# Reshaping a helical minibinder, one mutant at a time

The target, a carboxymuconolactone decarboxylase-like domain-containing protein: MNEEKETCQVKQETAAGNREKLSIYENESIRSNIEQLTIELSEQKEFNHFILDEKQKAISTLSSLITKGNCDEELKTHFEQALHIGLSVIEIMEIIKHCTKVAGFPHSINALFIFQNLLDENK

The starting 67-residue minibinder: DKKKKLVKEFKKFLKNLIKKKKLSKKTKKKLRAAANLLVLLSQDDDDDDEFFEKIKKEAMEAFKKLQ

Predicted complex (target, then binder):
Amino acid sequence: MNEEKETCQVKQETAAGNREKLSIYENESIRSNIEQLTIELSEQKEFNHFILDEKQKAISTLSSLITKGNCDEELKTHFEQALHIGLSVIEIMEIIKHCTKVAGFPHSINALFIFQNLLDENK
Amino acid sequence: DKKKKLVKEFKKFLKNLIKKKKLSKKTKKKLRAAANLLVLLSQDDDDDDEFFEKIKKEAMEAFKKLQ
């Protein structure tokens, strides 16, 4: 059952897609061992400079809230936080647009509606 | 080209829906957000026509109950 998830990833372009995915796995940083990295991160505080920056974290948070749905107040709060840390209005609109393929049109409409209302309230 | 036609059809559908019914201010704003999002999506040249047909179908079904 768990192994069949790979079929879903490559069902459209089995030959060409498989070769490209295999070539990326020749990169040693991608072939890393999660358990070993987890130990290294827990033991070395200086590893913190490799973590996502605040804008990258904000993008991940917004995308998660948009996709989850039923998070209107939390989504509004994180739109405000994203603006505070320096994401532009255009960048946030692009995040909402990008999420449409995964979250679906209704979730992205709701997100844009909340963002538009937030901007209108603060004019 | 085919994306632009789909966008125009969806925009006409939304305009007709807004005209036909007495909608709340909140609902009108959501319909306008839907139109704005569709404009943004139409600017990407990476998406295919099947994606836009799916989006149009989903949006029309979601808003039909407002009739």
């Amino acid at each position: 059952m768990n192994e069949e998830k790979e079929t879903c990833q490559v069902k459209q372009e089995t030959a060409a897609g498989n070769r490209e995915k295999l070539s990326i796995y020749e990169n040693e940083s991608i072939r890393s061992n999660i358990e070993q990295l987890t130990i290294e991160l827990s033991e070395q505080k200086e590893f913190n400079h490799f973590i996502l920056d605040e804008k990258q974290k904000a993008i991940s948070t917004l995308s998660s809230l948009i996709t989850k749905g039923n998070c209107d107040e939390e989504l509004k709060t994180h739109f405000e936080q994203a603006l505070h840390i320096g994401l532009s209005v255009i960048e946030i609109m692009e995040i909402i647009k990008h999420c449409t393929k995964v979250a679906g049109f209704p979730h992205s409409i709701n997100a844009l509606f909340i963002f538009q209302n937030l901007l209108d309230e603060n004019k | 080209d085919k994306k632009k036609k789909l966008v125009k059809e969806f925009k006409k559908f939304l305009k007709n829906l807004i005209k036909k019914k007495k909608l709340s201010k909140k609902t009108k704003k959501k319909l306008r957000a839907a139109a704005n999002l569709l404009v943004l999506l139409s600017q990407d040249d990476d998406d295919d026509d099947e994606f836009f047909e799916k989006i149009k179908k989903e949006a029309m079904e979601a808003f039909k109950k407002l009739q």

The site is a mostly helical surface where the target's Phe105, Ile109, Leu112 and Phe113 form a hydrophobic patch, bordered by Lys97, Lys101, Asn110 and Gln116. The binder covers it mainly with its second and third helices. Residues numbered above 67 belong to the target, and every substitution is in the binder.

Nothing here is measured in a lab: structures and effects alike are computed predictions. Each mutant is built on, and compared with, the best design so far, called the reference.

## 1. Lys30, Asn36 and Glu58

Changing lysine 30 to alanine, asparagine 36 to aspartate and glutamate 58 to lysine has a strongly negative predicted effect. In the reference, Lys30 hydrogen-bonds to the target's Asn110 and rests on Phe113, Asn36 bonds to Gln116, and Glu58 grazes Phe105 and Pro106. Alanine can supply neither Lys30's reach nor its amino group, but the mutant cannot be docked reliably and the cause remains open.

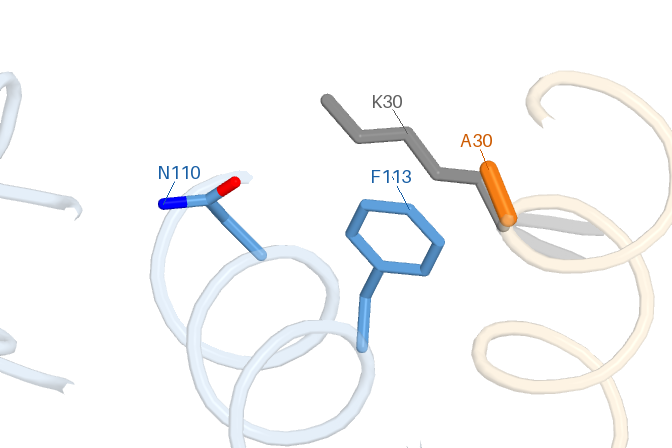
Lysine 30 to alanine beside Asn110 and Phe113, with the old side chain gray, the new one orange and target residues blue. In every panel, a dashed line is a polar contact in that particular model; the text follows the consensus of the predictions, so the two can differ.

## 2. Lys30 and Leu41

With lysine 30 to serine and leucine 41 to tryptophan, the mutant is expected to be a much weaker binder. Again, no trustworthy complex emerges. Leu41 sits against the target's Lys97, Thr100 and Phe105, where tryptophan may be too bulky. Both mutants so far shorten Lys30, which suggests, without proving, that its long side chain matters.

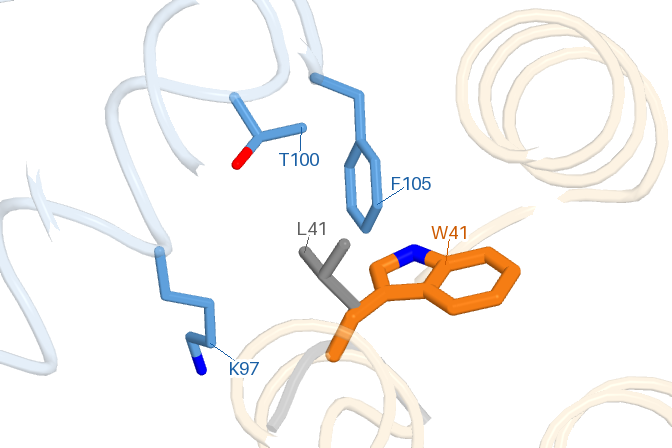
Leucine 41 to tryptophan beside the target's Lys97, Thr100 and Phe105.

## 3. Ala33

For alanine 33 to leucine, the predicted effect is positive, and this mutant becomes the reference. Alanine already touches the target's Leu112 and Phe113 from the second helix; leucine keeps both and reaches Gln116, probably filling spare room over the hydrophobic patch. Nearby, Lys29 gains contact with Gln116 and Lys30 with Ile109. Asn36 loses its hydrogen bond to Gln116, which therefore seems dispensable.

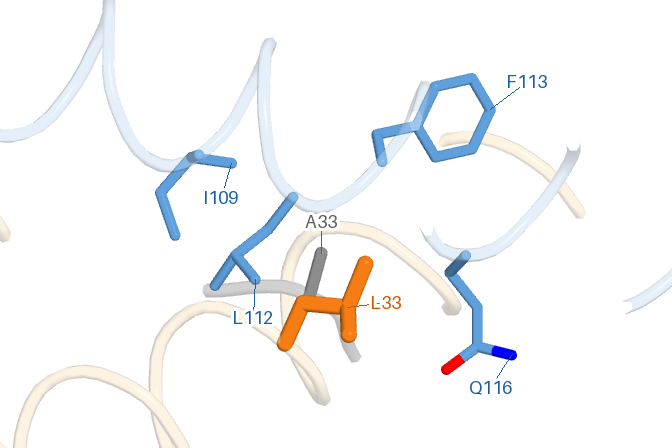
Alanine 33 to leucine among the target's Ile109, Leu112, Phe113 and Gln116.

## 4. Lys29

Converting lysine 29 to serine is expected to give a weaker binder. Lysine lies along the target's Phe113 and Gln116, hydrogen-bonds to Asn117 and forms a salt bridge with Asp120. Serine still touches Phe113 and bonds to Gln116, but loses the other two partners, so length and positive charge both appear useful. The binder's Asp44 also loses its salt bridge to Lys97.

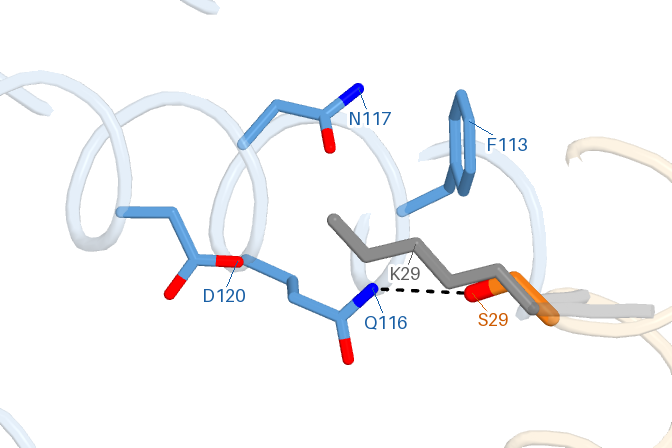
Lysine 29 to serine near the target's Phe113, Gln116, Asn117 and Asp120.

## 5. Lys26 and Ala62

Together, lysine 26 to arginine and alanine 62 to methionine are predicted to be about neutral, and neither is kept. Arginine rests on the target's Phe113 as lysine does. On the third helix, methionine turns a faint touch of Pro106 into packing against Pro106 and Ile109. Glu58 loses its packing on Gly104 and Phe105, perhaps offsetting that gain.

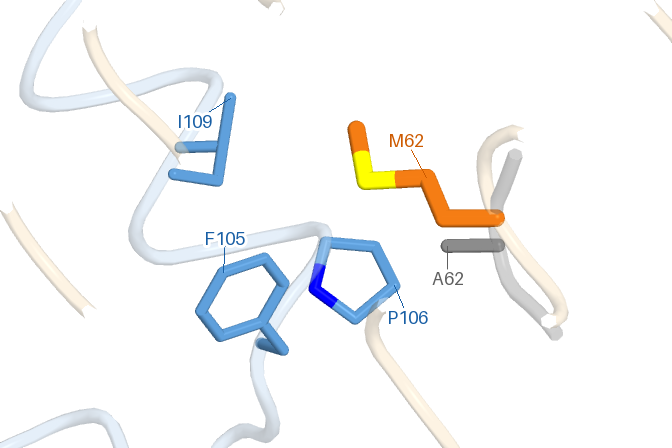
Alanine 62 to methionine beside the target's Phe105, Pro106 and Ile109.

## 6. Leu38 and Phe51

The predicted effect of leucine 38 to aspartate with phenylalanine 51 to isoleucine is sharply negative. No dependable binding arrangement is found. In the reference, Leu38 only brushes the target's Phe105, while Phe51 lies against Lys101. A charge in place of a mostly inward hydrophobic residue could unsettle the binder's fold, though the loss of the Phe51 ring may also contribute.

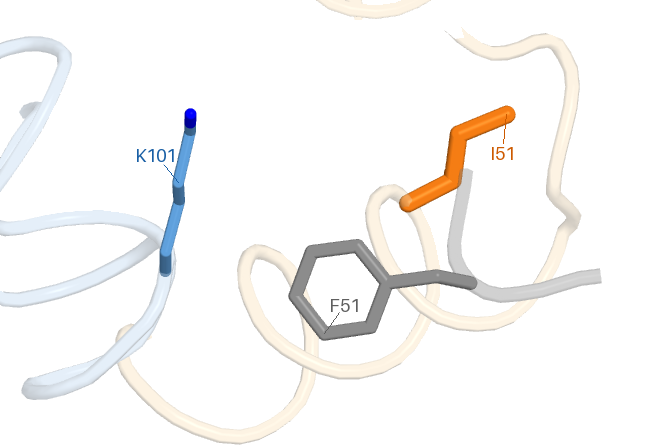
Phenylalanine 51 to isoleucine near the target's Lys101, with the mutant laid onto the reference's pose.

## 7. Leu37 and Ile55

Leucine 37 to phenylalanine plus isoleucine 55 to tyrosine leaves predicted binding about unchanged, so the reference stands. Phe37 retains leucine's contacts with the target's Lys97, Phe105, Ser108 and Ile109 and adds Leu112. Tyr55 extends from Phe105 to Thr100 and Lys101, while Glu58 loses packing. Both rings fit, but touching more of the target brings no net benefit.

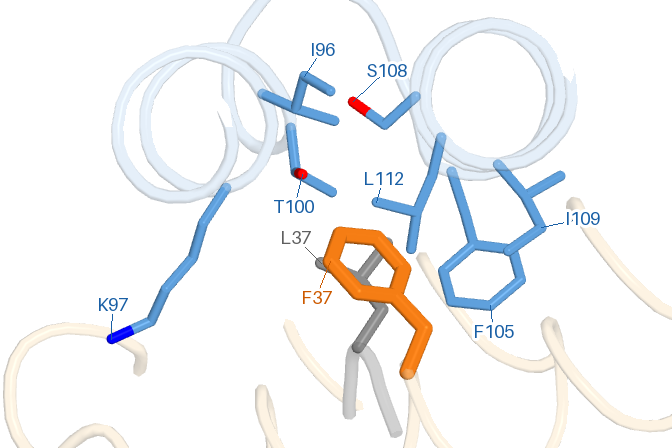
Leucine 37 to phenylalanine among target residues including Lys97, Phe105, Ser108, Ile109 and Leu112.

## 8. Leu40 and Asp47

A weaker binder is expected from leucine 40 to isoleucine with aspartate 47 to tyrosine. Position 40 still meets the target's Lys97, but the loop residue 47 trades its salt bridge with Lys101 for simple packing. Lys30, Leu37 and Glu58 each lose a contact too. The cost could come from the lost charge, tyrosine's bulk, or isoleucine's poorer fit in a helix.

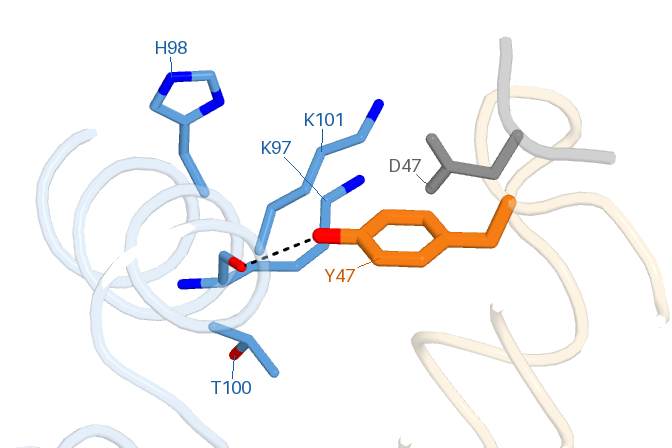
Aspartate 47 to tyrosine near the target's Lys97, His98, Thr100 and Lys101.

## 9. Ile55

On its own, isoleucine 55 to phenylalanine has a negative predicted effect. Isoleucine packs against the target's Phe105, whereas the ring meets Thr100 instead. Although the binder's Phe63 picks up Phe105, Glu58 loses its hydrogen bond to that residue's backbone and Leu37 leaves Ser108. The ring seems to disturb its neighbors in this setting, though tyrosine is tolerated alongside Phe37.

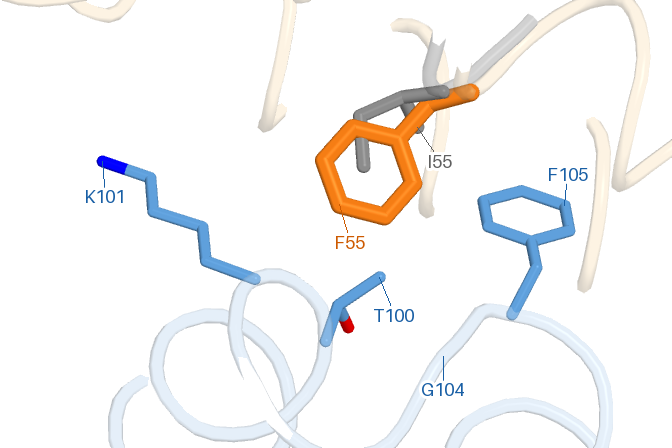
Isoleucine 55 to phenylalanine beside the target's Thr100, Lys101, Gly104 and Phe105.

## 10. Leu37 and Glu58

The mutant carrying leucine 37 to tyrosine and glutamate 58 to glutamine is expected to be a stronger binder, and it takes over as the reference. Tyr37 packs against the target's Phe105, Ser108, Ile109 and Leu112 and hydrogen-bonds to Thr100 and Ser108. Gln58 keeps the bond to the Phe105 backbone, with less packing and no charge. Tyrosine plausibly suits a hydrophobic pocket that also holds hydroxyl groups, but the two substitutions cannot be credited separately.

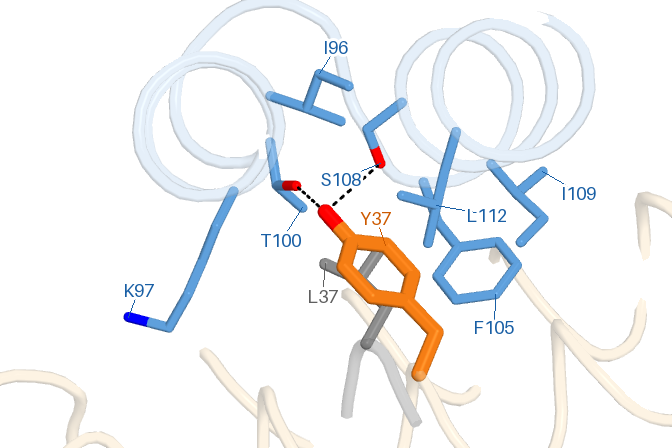
Leucine 37 to tyrosine among target residues including Thr100, Phe105, Ser108, Ile109 and Leu112.

## 11. Phe51, Ile55 and Ala62

Combining phenylalanine 51 to glutamate, isoleucine 55 to phenylalanine and alanine 62 to methionine gives a large negative predicted effect. Yet Glu51 adds a salt bridge to the target's Lys101, Phe55 reaches Lys101 while keeping Thr100 and Phe105, and Met62 gains Ile109. These contacts do not account for the drop.

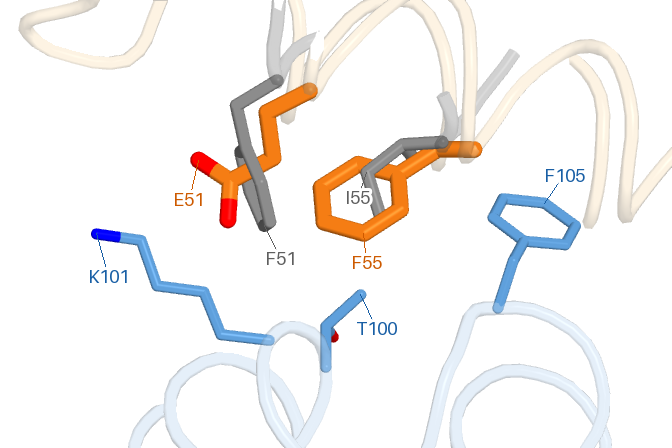
Isoleucine 55 to phenylalanine and phenylalanine 51 to glutamate near the target's Thr100, Lys101 and Phe105.

## 12. Asn36, Lys56 and Ala62

With asparagine 36 to lysine, lysine 56 to phenylalanine and alanine 62 to methionine, the predicted effect is positive, and all three enter the reference. Positions 36 and 56 have no lasting target contact before or after. Met62 spreads from Pro106 onto Phe105 and Ile109, a natural match for a flexible hydrophobic chain. However, methionine also appears in mutants 5 and 11 without a gain, so any benefit seems to depend on its surroundings.

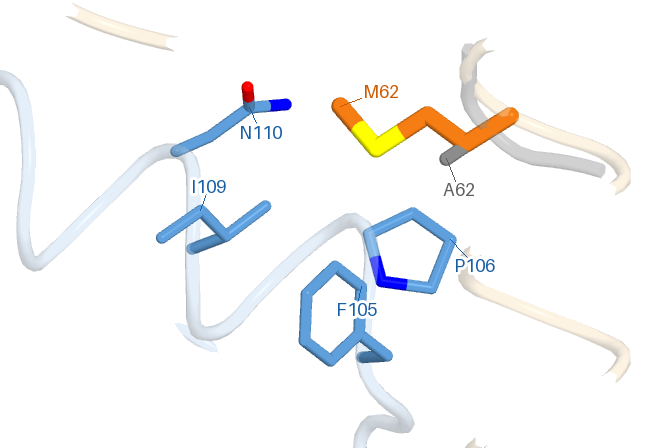
Alanine 62 to methionine beside the target's Phe105, Pro106, Ile109 and Asn110.

## 13. Ile55, Glu61 and Leu66

Isoleucine 55 to phenylalanine, glutamate 61 to aspartate and leucine 66 to alanine together yield what is expected to be a weaker binder. Positions 61 and 66 stay clear of the target. Phe55 adds Lys101, but Tyr37 loses packing on Ser108 and Met62 on Phe105. This echoes the disturbance in mutant 9, although the other substitutions could also affect the helix.

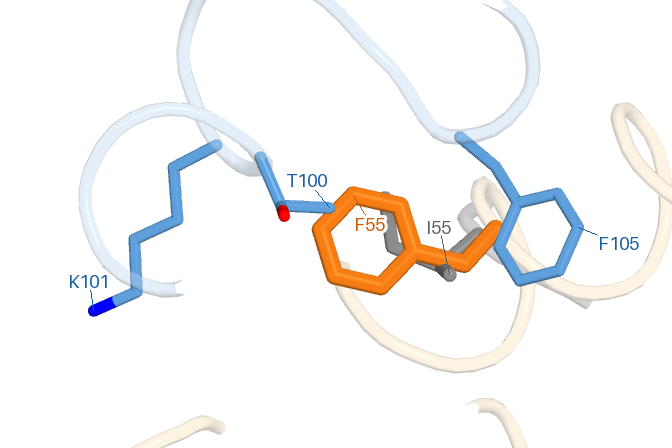
Isoleucine 55 to phenylalanine against the target's Thr100, Lys101 and Phe105.

## 14. Asp47, Phe51 and Ile55

Little change is predicted for aspartate 47 to valine, phenylalanine 51 to glutamate and isoleucine 55 to phenylalanine, and the reference is retained. Val47 gives up the salt bridge to the target's Lys101 while Glu51 forms one, possibly compensating. Phe55 trades Phe105 for Lys101. The contacts leave it unclear why Glu51 and Phe55 are tolerated here, unlike in mutant 11.

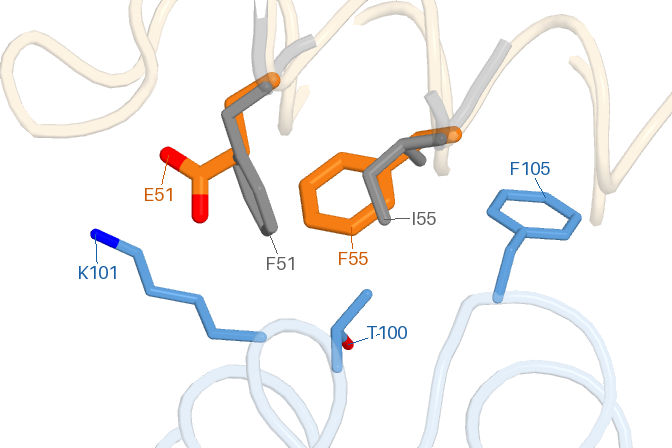
Isoleucine 55 to phenylalanine and phenylalanine 51 to glutamate beside the target's Thr100, Lys101 and Phe105.

## 15. Ala34

Alanine 34 to tryptophan is expected to make a far weaker binder. Alanine tucks against the target's Ile109. Tryptophan also reaches Phe105, but Lys26 and Lys29 both come off Phe113, and Lys29 leaves Gln116. The large ring probably acts as a wedge, lifting one end of the second helix.

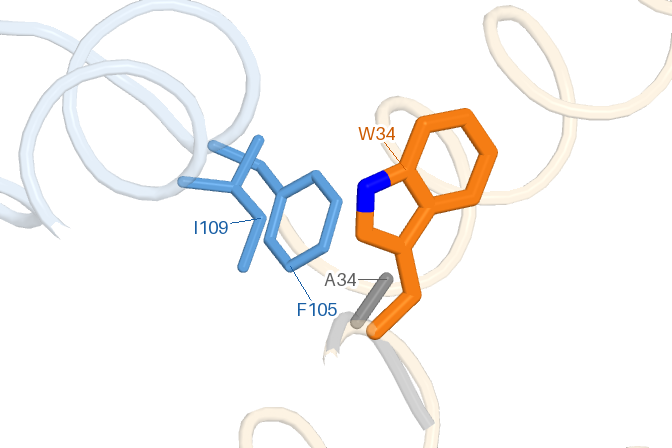
Alanine 34 to tryptophan against the target's Phe105 and Ile109.

## 16. Lys11, Ala34 and Asp47

The predicted effect of lysine 11 to glutamine, alanine 34 to serine and aspartate 47 to valine is roughly nil, so none is carried forward. Position 11 makes no persistent target contact. Ser34 fits against Ile109 and Phe105, suggesting that small size is the main requirement. Val47 drops the Lys101 salt bridge with no replacement reported, so that bridge looks optional.

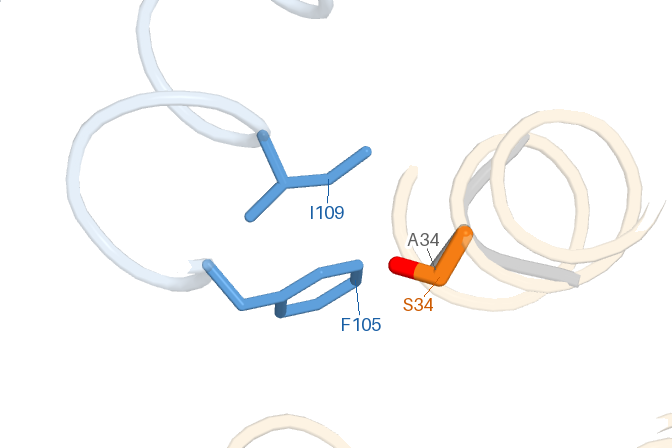
Alanine 34 to serine against the target's Phe105 and Ile109.

## What this target wants

The best design is mutant 12: DKKKKLVKEFKKFLKNLIKKKKLSKKTKKKLRLAAKYLVLLSQDDDDDDEFFEKIFKQAMEMFKKLQ

It carries Leu33, Lys36, Tyr37, Phe56, Gln58 and Met62. Its interface is modelled with confidence, and it is expected to be a much stronger binder than the start.

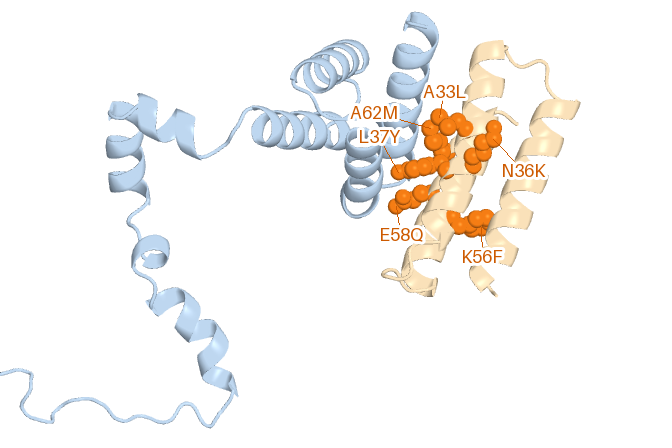
The final complex, with the target pale blue, the binder pale orange and side chains that differ from the start shown as orange spheres.

The predictions favor a second helix fitted closely to the hydrophobic patch. Binder position 33 suits leucine, covering the target's Ile109, Leu112 and Phe113, while position 34 needs to stay small. Tyrosine at 37 combines packing with a hydrogen bond to Thr100. Lys29 supplies the length and charge to reach Asn117 and Asp120, and Lys30, though never changed alone, is best kept against Asn110 and Phe113.

Around the target's Phe105, the favored arrangement is the binder's Leu41, Ile55 and Met62, with Gln58 bonding to the backbone, although the separate value of Gln58 and Met62 is uncertain. The binder's Asp44 and Asp47 complement Lys97 and Lys101, but Asp47 appears replaceable.

The predictions argue against a bulky residue at 34, a shortened Lys29 and, in most settings, phenylalanine at 55. They also suggest caution with tryptophan at 41 and aspartate at 38, each seen only in combination. Extra contacts at one position appear to be worth little when they pull neighboring residues off the target.